The target is a DUF2087 domain-containing protein from Eubacteriales.

Its sequence is: MEGSPRMINIIKFVNARRQVIFIPSKNRVKLPVLQYLAAKTEPERDYTEREVTALLSGWLSGPDPDVARRLLIDEGLLARTIDGARYWRRPFDENWSIH

The binder is a 120-residue nanobody that starts as: DVQLVESGGGLVQAGGSLGLSCAASGTTFDGATLGWYRQAPGKQREMVATSISVSTTKYADSAKGRFTISRDNAKNTVYLQMNSLKPEDTAVYYCNYMVYITRYTRERYWGQGTQVTVSS

Predicted starting complex, target first:
């Protein structure tokens, strides 16, 4: 019997407009919420810090986009140059759903 | 200038444990990849463990289940806990710091190494 791996439902962390309203502290649910945010970036595109922060701001209602950006770096979902000039999405297996 | 200083090496009996640490100066671990590599006499340097991010790690097959990499970004220090040591773990262990200069180019920094000797 084959099925997709079970995803973590993040519905209670997003609003009706699909913006993240809260980034949980527990790793099991924190990582899927952060993966959801990272998935809003275009693959293969480099962003300036201002551009990626603005993108995140549009997908957040409450949480600080600067904090979210830092969390995405800390979790390895985004990478950046040492001088902070460019950000890009790293590959990851998505583990979130909204239902 | 980035400098890495390993410590904690020494002589240990097979089956024993040893903890290594690597302190960095002149940089920050934010957004950096940290790693432990080793080189035994007559062999090429090989990856042992990598901390790609705070929560994402990768291990060589020879280290899985026995070694644990961890980092403390506030102290600019990366650690390698080695358990169930075997004589074949005998090597000079090196700390590695890697950052992106561009999306496609990387720069790596190495410490001077610390000797680990596992006796039977």
């Amino acid at each position: 019997m084959e099925g997709s791996p079970r995803m973590i439902n993040i519905i209670k962390f997003v609003n009706a407009r699909r913006q993240v309203i809260f980034i949980p502290s527990k790793n099991r649910v924190k990582l899927p919420v952060l993966q959801y945010l990272a998935a809003k970036t275009e693959p293969e595109r480099d962003y300036t810090e201002r551009e990626v922060t603005a993108l995140l701001s549009g997908w957040l209602s409450g949480p600080d986009p600067d904090v979210a950006r830092r969390l995405l770096i800390d979790e390895g979902l985004l990478a950046r140059t040492i001088d902070g000039a460019r950000y890009w999405r790293r590959p990851f297996d998505e583990n979130w759903s909204i239902h | 200038d980035v400098q890495l200083v390993e410590s904690g090496g020494g002589l240990v009996q097979a089956g024993g444990s040893l903890g290594l640490s690597c302190a960095a100066s002149g940089t920050t671990f934010d957004g950096a990849t940290l790693g432990w590599y080793r080189q035994a006499p007559g062999k090429q340097r090989e990856m042992v463990a990598t901390s790609i991010s705070v929560s994402t790690t990768k291990y060589a097959d020879s280290a899985k289940g026995r070694f644990t990499i961890s980092r403390d970004n506030a102290k600019n220090t990366v650690y390698l806990q080695m358990n169930s040591l075997k004589p074949e773990d005998t090597a000079v262990y090196y700390c590695n710091y890697m950052v992106y200069i561009t999306r496609y180019t990387r720069e790596r920094y190495w410490g001077q190494g610390t000797q680990v000797t596992v006796s039977s």

The site on the target takes in a helical stretch bearing R70, I73, D74 and E75, strands bearing A79, R80 and W88, and loops that supply I82, R90 and the acidic E44 and D46. Numbering runs sequentially along each chain and follows no antibody scheme. All structures and the effects of all sequence changes here are computed, not measured.

In the starting model, the binder's CDR1 meets target R80, CDR2 lies against target D74 and E75, and CDR3 reaches target I82, W88 and the acidic loop. Each trial makes swaps in the parent sequence, the best binder design up to that point.

With D30→N + I52→L + R103→G, the binder's predicted hold on the target loosens greatly. In the parent sequence, D30 makes a backbone hydrogen bond to target R80, I52 grazes target R90, and R103 lies on target W88 while forming salt bridges with E44 and D46. Glycine can replace none of that arginine's side-chain contacts, which is a plausible cause, but the variant cannot be placed reliably and the swaps are not separated.

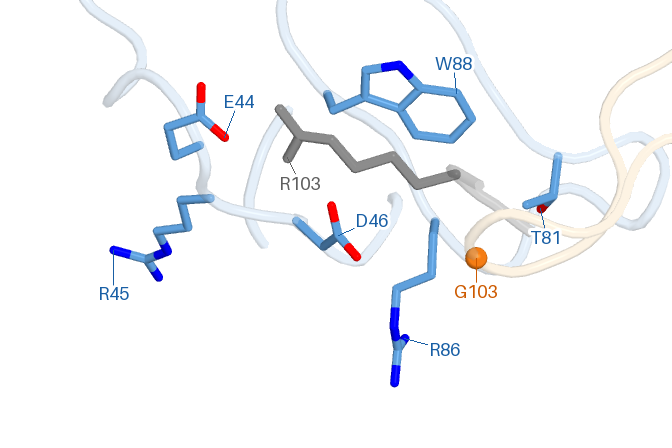
R103→G, laid onto the earlier pose near target E44, D46 and W88, with the old side chain gray, the new residue orange and target residues blue. The close-ups each come from a single predicted structure, whose polar contacts are dashed; the text counts only contacts that most of the models share.

Applied to the parent sequence, D30→S + L34→V favors binding in the prediction. In CDR1, serine trades the backbone bond to target R80 for a hydrogen bond to target D74, and removing a negative charge beside that aspartate probably helps. Binder residue 34 has no consistent contact before or after. Both swaps carry forward.

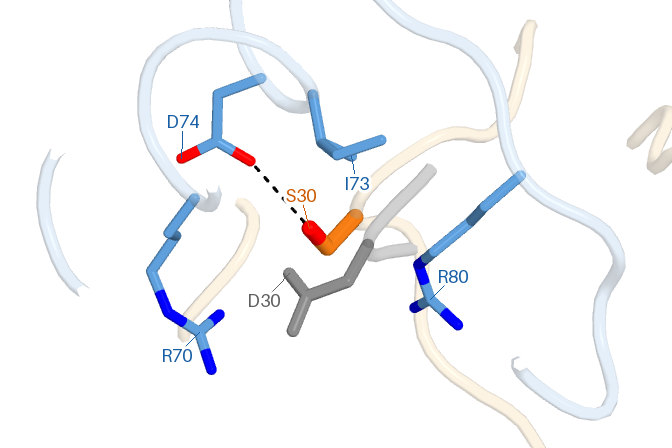
D30→S among target R70, I73, D74 and R80.

Predicted affinity after V99→L + T102→S stands below that of the parent sequence. In CDR3, leucine rests on target I82 as valine does, residue 102 still skims target T81 and W88, and binder T27 gains a contact with I82. These contacts don't explain the drop.

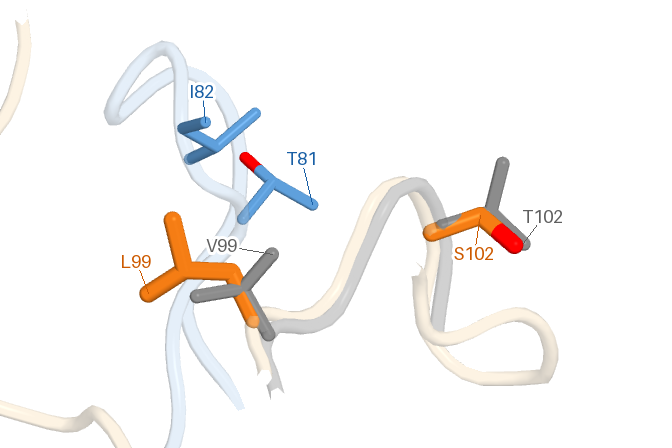
V99→L and T102→S beside target T81 and I82.

Variant T28→R + G31→Q + R103→P is modelled as a badly compromised binder, with no trustworthy placement. The original CDR1 residues only brush the target, whereas R103 bonds to the backbone of target P43, pairs with D46 and covers W88. Proline lacks both the reach and the charge and constrains the loop, making it the likeliest culprit of the three.

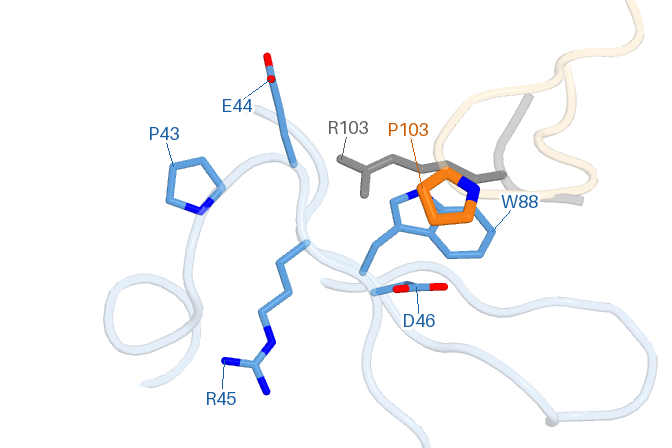
R103→P near target P43, D46 and W88.

The T28→Y + R103→M variant is predicted to bind about as well as the parent sequence, which stays in place. Binder Y28 finds no lasting contact. M103 gives up the salt bridge and hydrogen bond but lies against target E44, D46 and W88, suggesting that a long, flexible side chain can serve here without a charge.

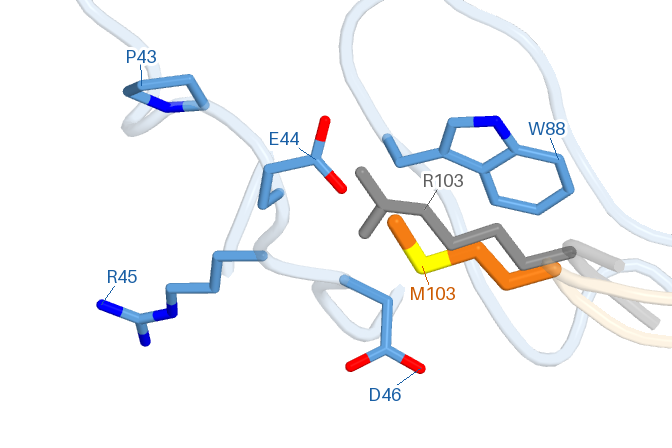
R103→M with target E44, D46 and W88.

With S30→T + V54→R + Y97→F, the computed hold on the target is essentially unchanged. Binder R54 keeps the backbone bond to target D74 and adds a hydrogen bond to N27 and a salt bridge to E75, but approaches the target's positive K30. Binder T30 exchanges its bond to target D74 for packing on I73, and F97 loses a faint touch on target I82. Gains and losses may cancel, and nothing is kept.

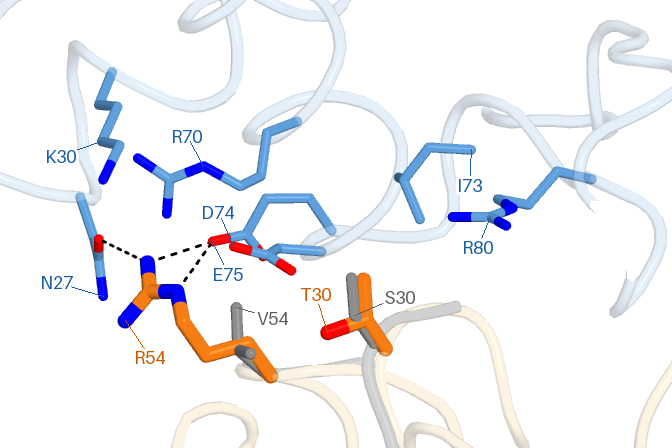
V54→R and S30→T with target N27, K30, I73, D74 and E75.

Applied to the parent sequence, I101→L + Y104→R is predicted to be neutral for binding and is not adopted. Binder residue 101 only grazes target T81 and I82 in either form, and residue 104 has no settled partner, so these CDR3 side chains appear peripheral.

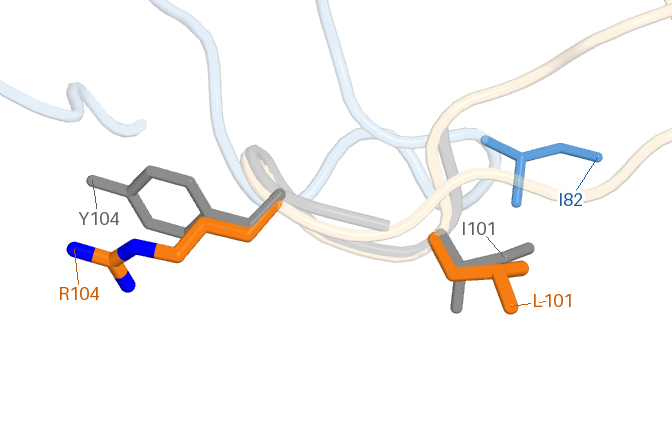
I101→L and Y104→R, shown with target I82.

Modelled affinity after S53→N + V54→K + Y100→L falls below that of the parent sequence. Binder N53 touches target E75 and G76 but lacks serine's bond to the E75 backbone, and K54 brings a positive charge near target K30. Binder L100 keeps the backbone bond to target I82 and the contact with W88, but loses tyrosine's packing on A79. Any of these could contribute.

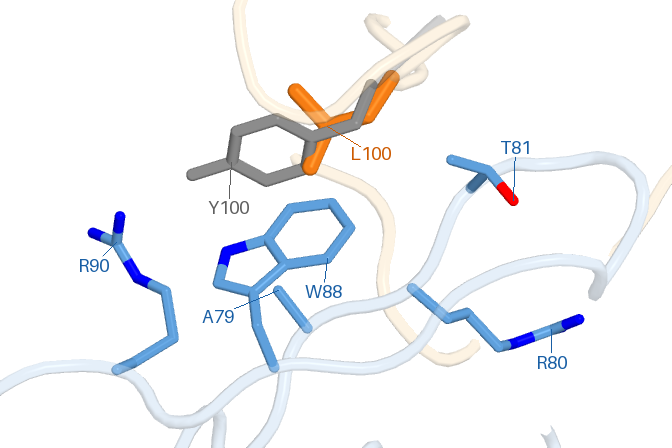
Y100→L among target A79, R80, W88 and R90.

Variant M98→Q + T102→A behaves as an improved binder in the prediction. Binder residue 98 has no stable target contact either way, and alanine skims target T81 and W88 just as threonine does. The contacts offer no explanation, though an effect on the shape of CDR3 is possible. Both swaps join the parent sequence.

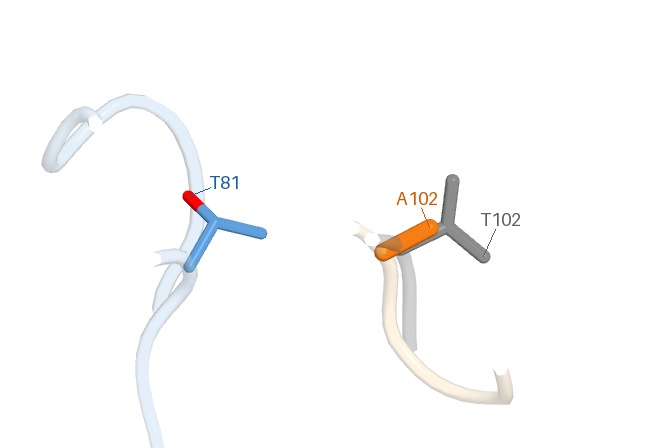
T102→A beside target T81.

The Y97→F + R103→I variant is expected to bind far worse. Binder I103 contacts target D46, R86 and W88 without the salt bridge, and binder Y104 now leans on W88. F97 again loses only a glancing contact with target I82. Since Y97→F and R103→M have each appeared in neutral variants, suspicion falls on isoleucine's short, branched shape more than on lost charge alone.

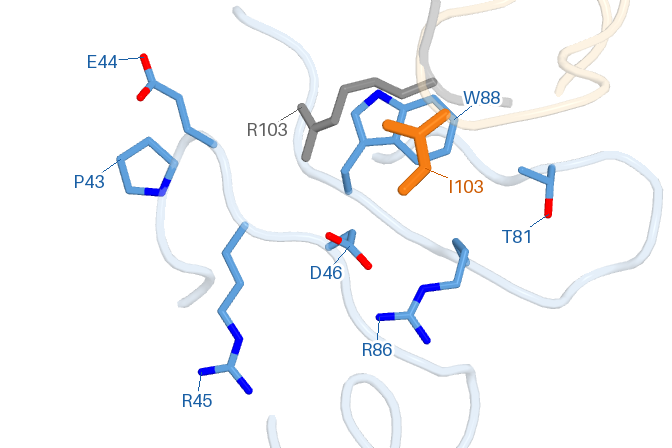
R103→I with target D46, R86 and W88.

With S30→Y + Y97→E + I101→V, the binder's predicted hold tightens. Y30 gives up serine's bond to target D74 and packs against target R70, I73 and R80, where an isoleucine and two arginines offer a good surface for an aromatic ring. Binder E97 makes no regular contact, and V101 still brushes target T81 and I82. The ring is the most visible gain, though its effect is not isolated, and all three swaps carry forward.

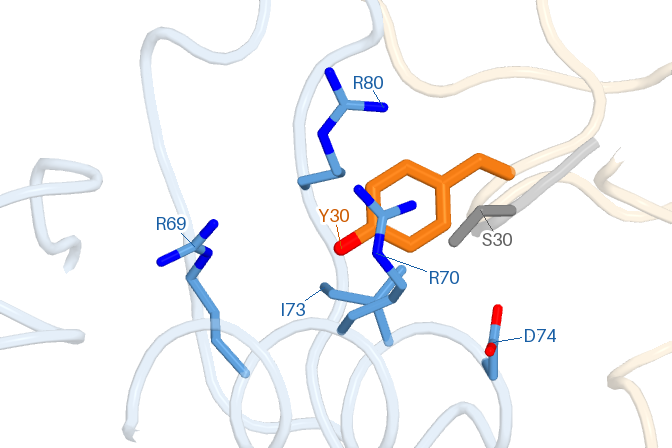
S30→Y among target R70, I73, D74 and R80.

Applied to the parent sequence, Y100→V + A102→L + R106→L strongly disfavors predicted binding and leaves no dependable pose. Valine is probably too small to span target A79 and W88 as Y100 does, and leucine at 102 may crowd target T81 and W88. Removing binder R106 from beside the target's like-charged R90 does not compensate.

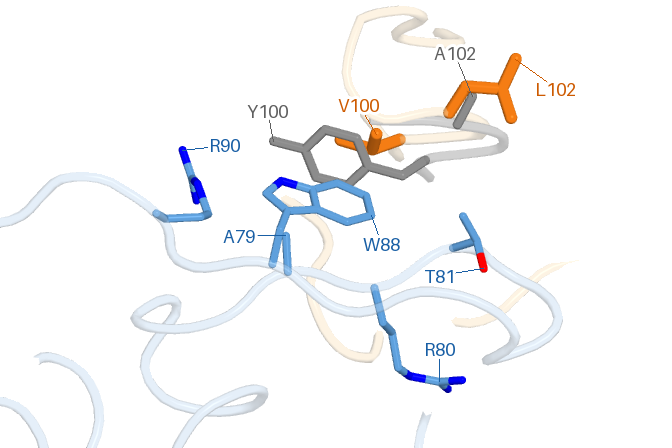
Y100→V and A102→L with target A79, T81 and W88.

Computed affinity after Y30→D + A102→S stands below that of the parent sequence. Aspartate loses the ring's packing on target R70, I73 and R80 and puts a negative charge near D74. Binder residue 102 keeps its light contacts, so position 30 is the more likely cause.

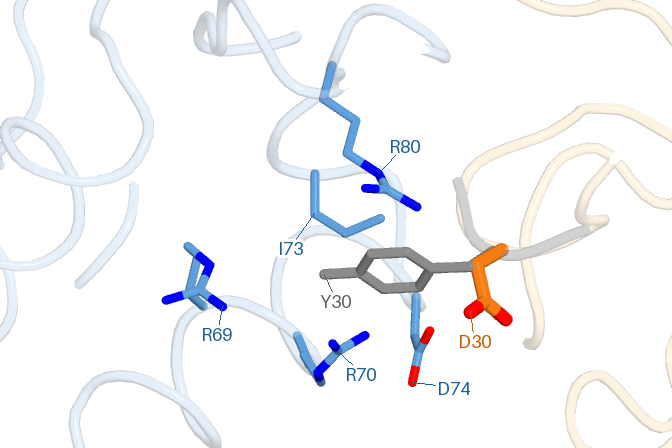
Y30→D near target R70, I73, D74 and R80.

Variant Y100→F + Y104→K is modelled as equivalent to the parent sequence and is not kept. Phenylalanine preserves the packing on target A79 and W88 and the backbone bond to I82, suggesting that the ring matters more than the hydroxyl. Binder K104 loses only a slight touch on target E44.

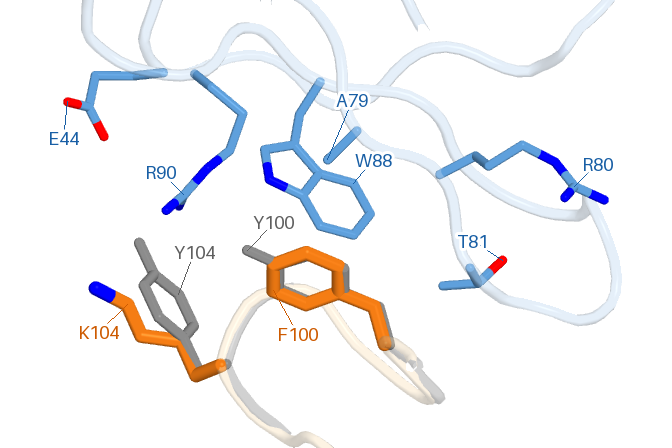
Y100→F and Y104→K with target E44, A79 and W88.

The S53→A + A102→S variant is predicted to bind about equally well, so the parent sequence stands. Alanine sits on target E75 as serine does, binder S55 gains a backbone hydrogen bond to E75, and S102 remains marginal. The hydroxyl at binder position 53 seems dispensable.

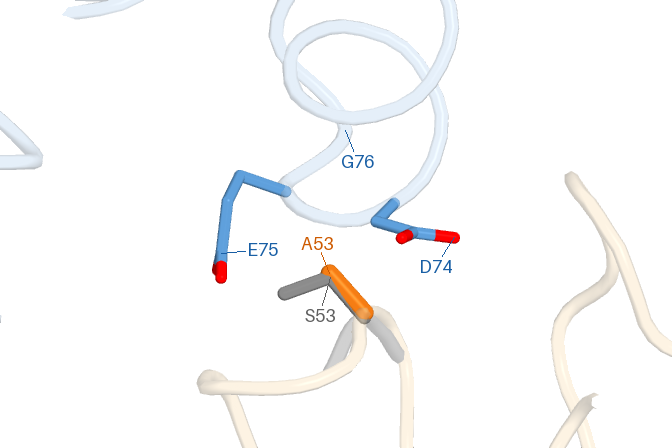
S53→A beside target D74, E75 and G76.

With Y30→R + S53→R, the modelled hold loosens sharply. Binder R30 forms a salt bridge with target D74 and still touches R70, but loses I73 and R80. Binder R53 lies on target E75 without forming a salt bridge, and binder R103 loses its bond to the backbone of target R45. Complementary charge apparently cannot make up for lost packing or added bulk.

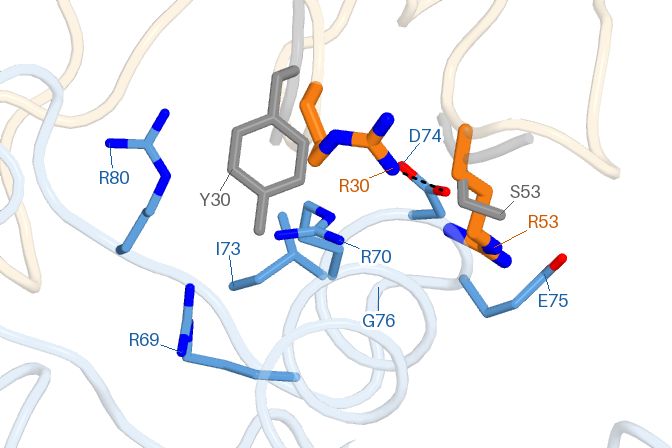
Y30→R and S53→R with target R70, I73, D74, E75 and R80.

Applied to the parent sequence, S53→E + Y100→L is predicted to disfavor binding heavily. Binder E53 presses against target E75 and G76, placing acid beside acid, while L100 again loses target A79. Binder R103 also loses its bond to target R45, and binder R106 is no longer near target R90. Either swap, or both, may be responsible.

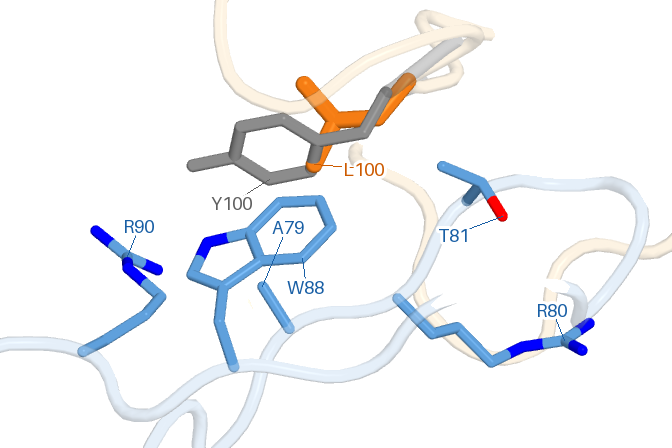
Y100→L with target A79, T81, W88 and R90.

The best design overall comes from the S30→Y + Y97→E + I101→V trial. Relative to the start it carries D30→Y + L34→V + Y97→E + M98→Q + I101→V + T102→A. It is predicted to bind far better, and its interface is modelled with confidence.

Its sequence is: DVQLVESGGGLVQAGGSLGLSCAASGTTFYGATVGWYRQAPGKQREMVATSISVSTTKYADSAKGRFTISRDNAKNTVYLQMNSLKPEDTAVYYCNEQVYVARYTRERYWGQGTQVTVSS

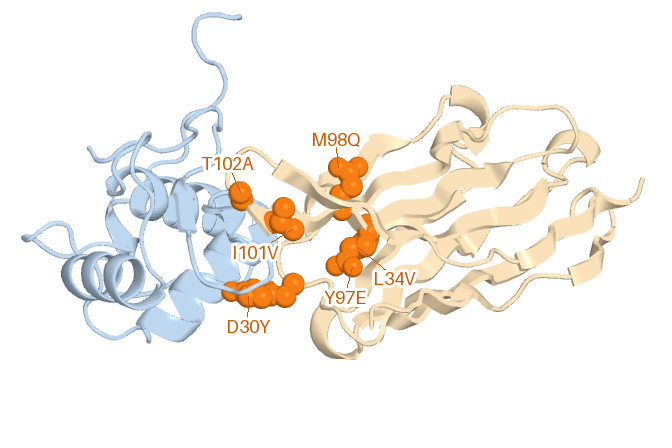
The final complex, with the target pale blue, the binder pale orange and side chains that differ from the start as orange spheres.

For this target, the predictions favor a tyrosine at binder position 30 against target R70, I73 and R80, and tyrosine or phenylalanine at 100 across target A79 and W88. At binder position 103 they favor a long, flexible side chain between target W88 and the acidic loop, with arginine retained and methionine apparently tolerated. A small residue at 53 suits target E75, and valine is retained at 99 against target I82. Backbone bonds from binder 54 to target D74 and from binder 100 to target I82 underlie this packing, along with hydrogen bonds from binder S55 to target E75 and framework N73 to target D74.

Because the swaps come in groups, what to avoid is an inference. The predictions disfavor binders carrying aspartate or arginine at 30, larger residues at 53, an aliphatic side chain in place of the ring at 100, or glycine, proline or isoleucine at 103.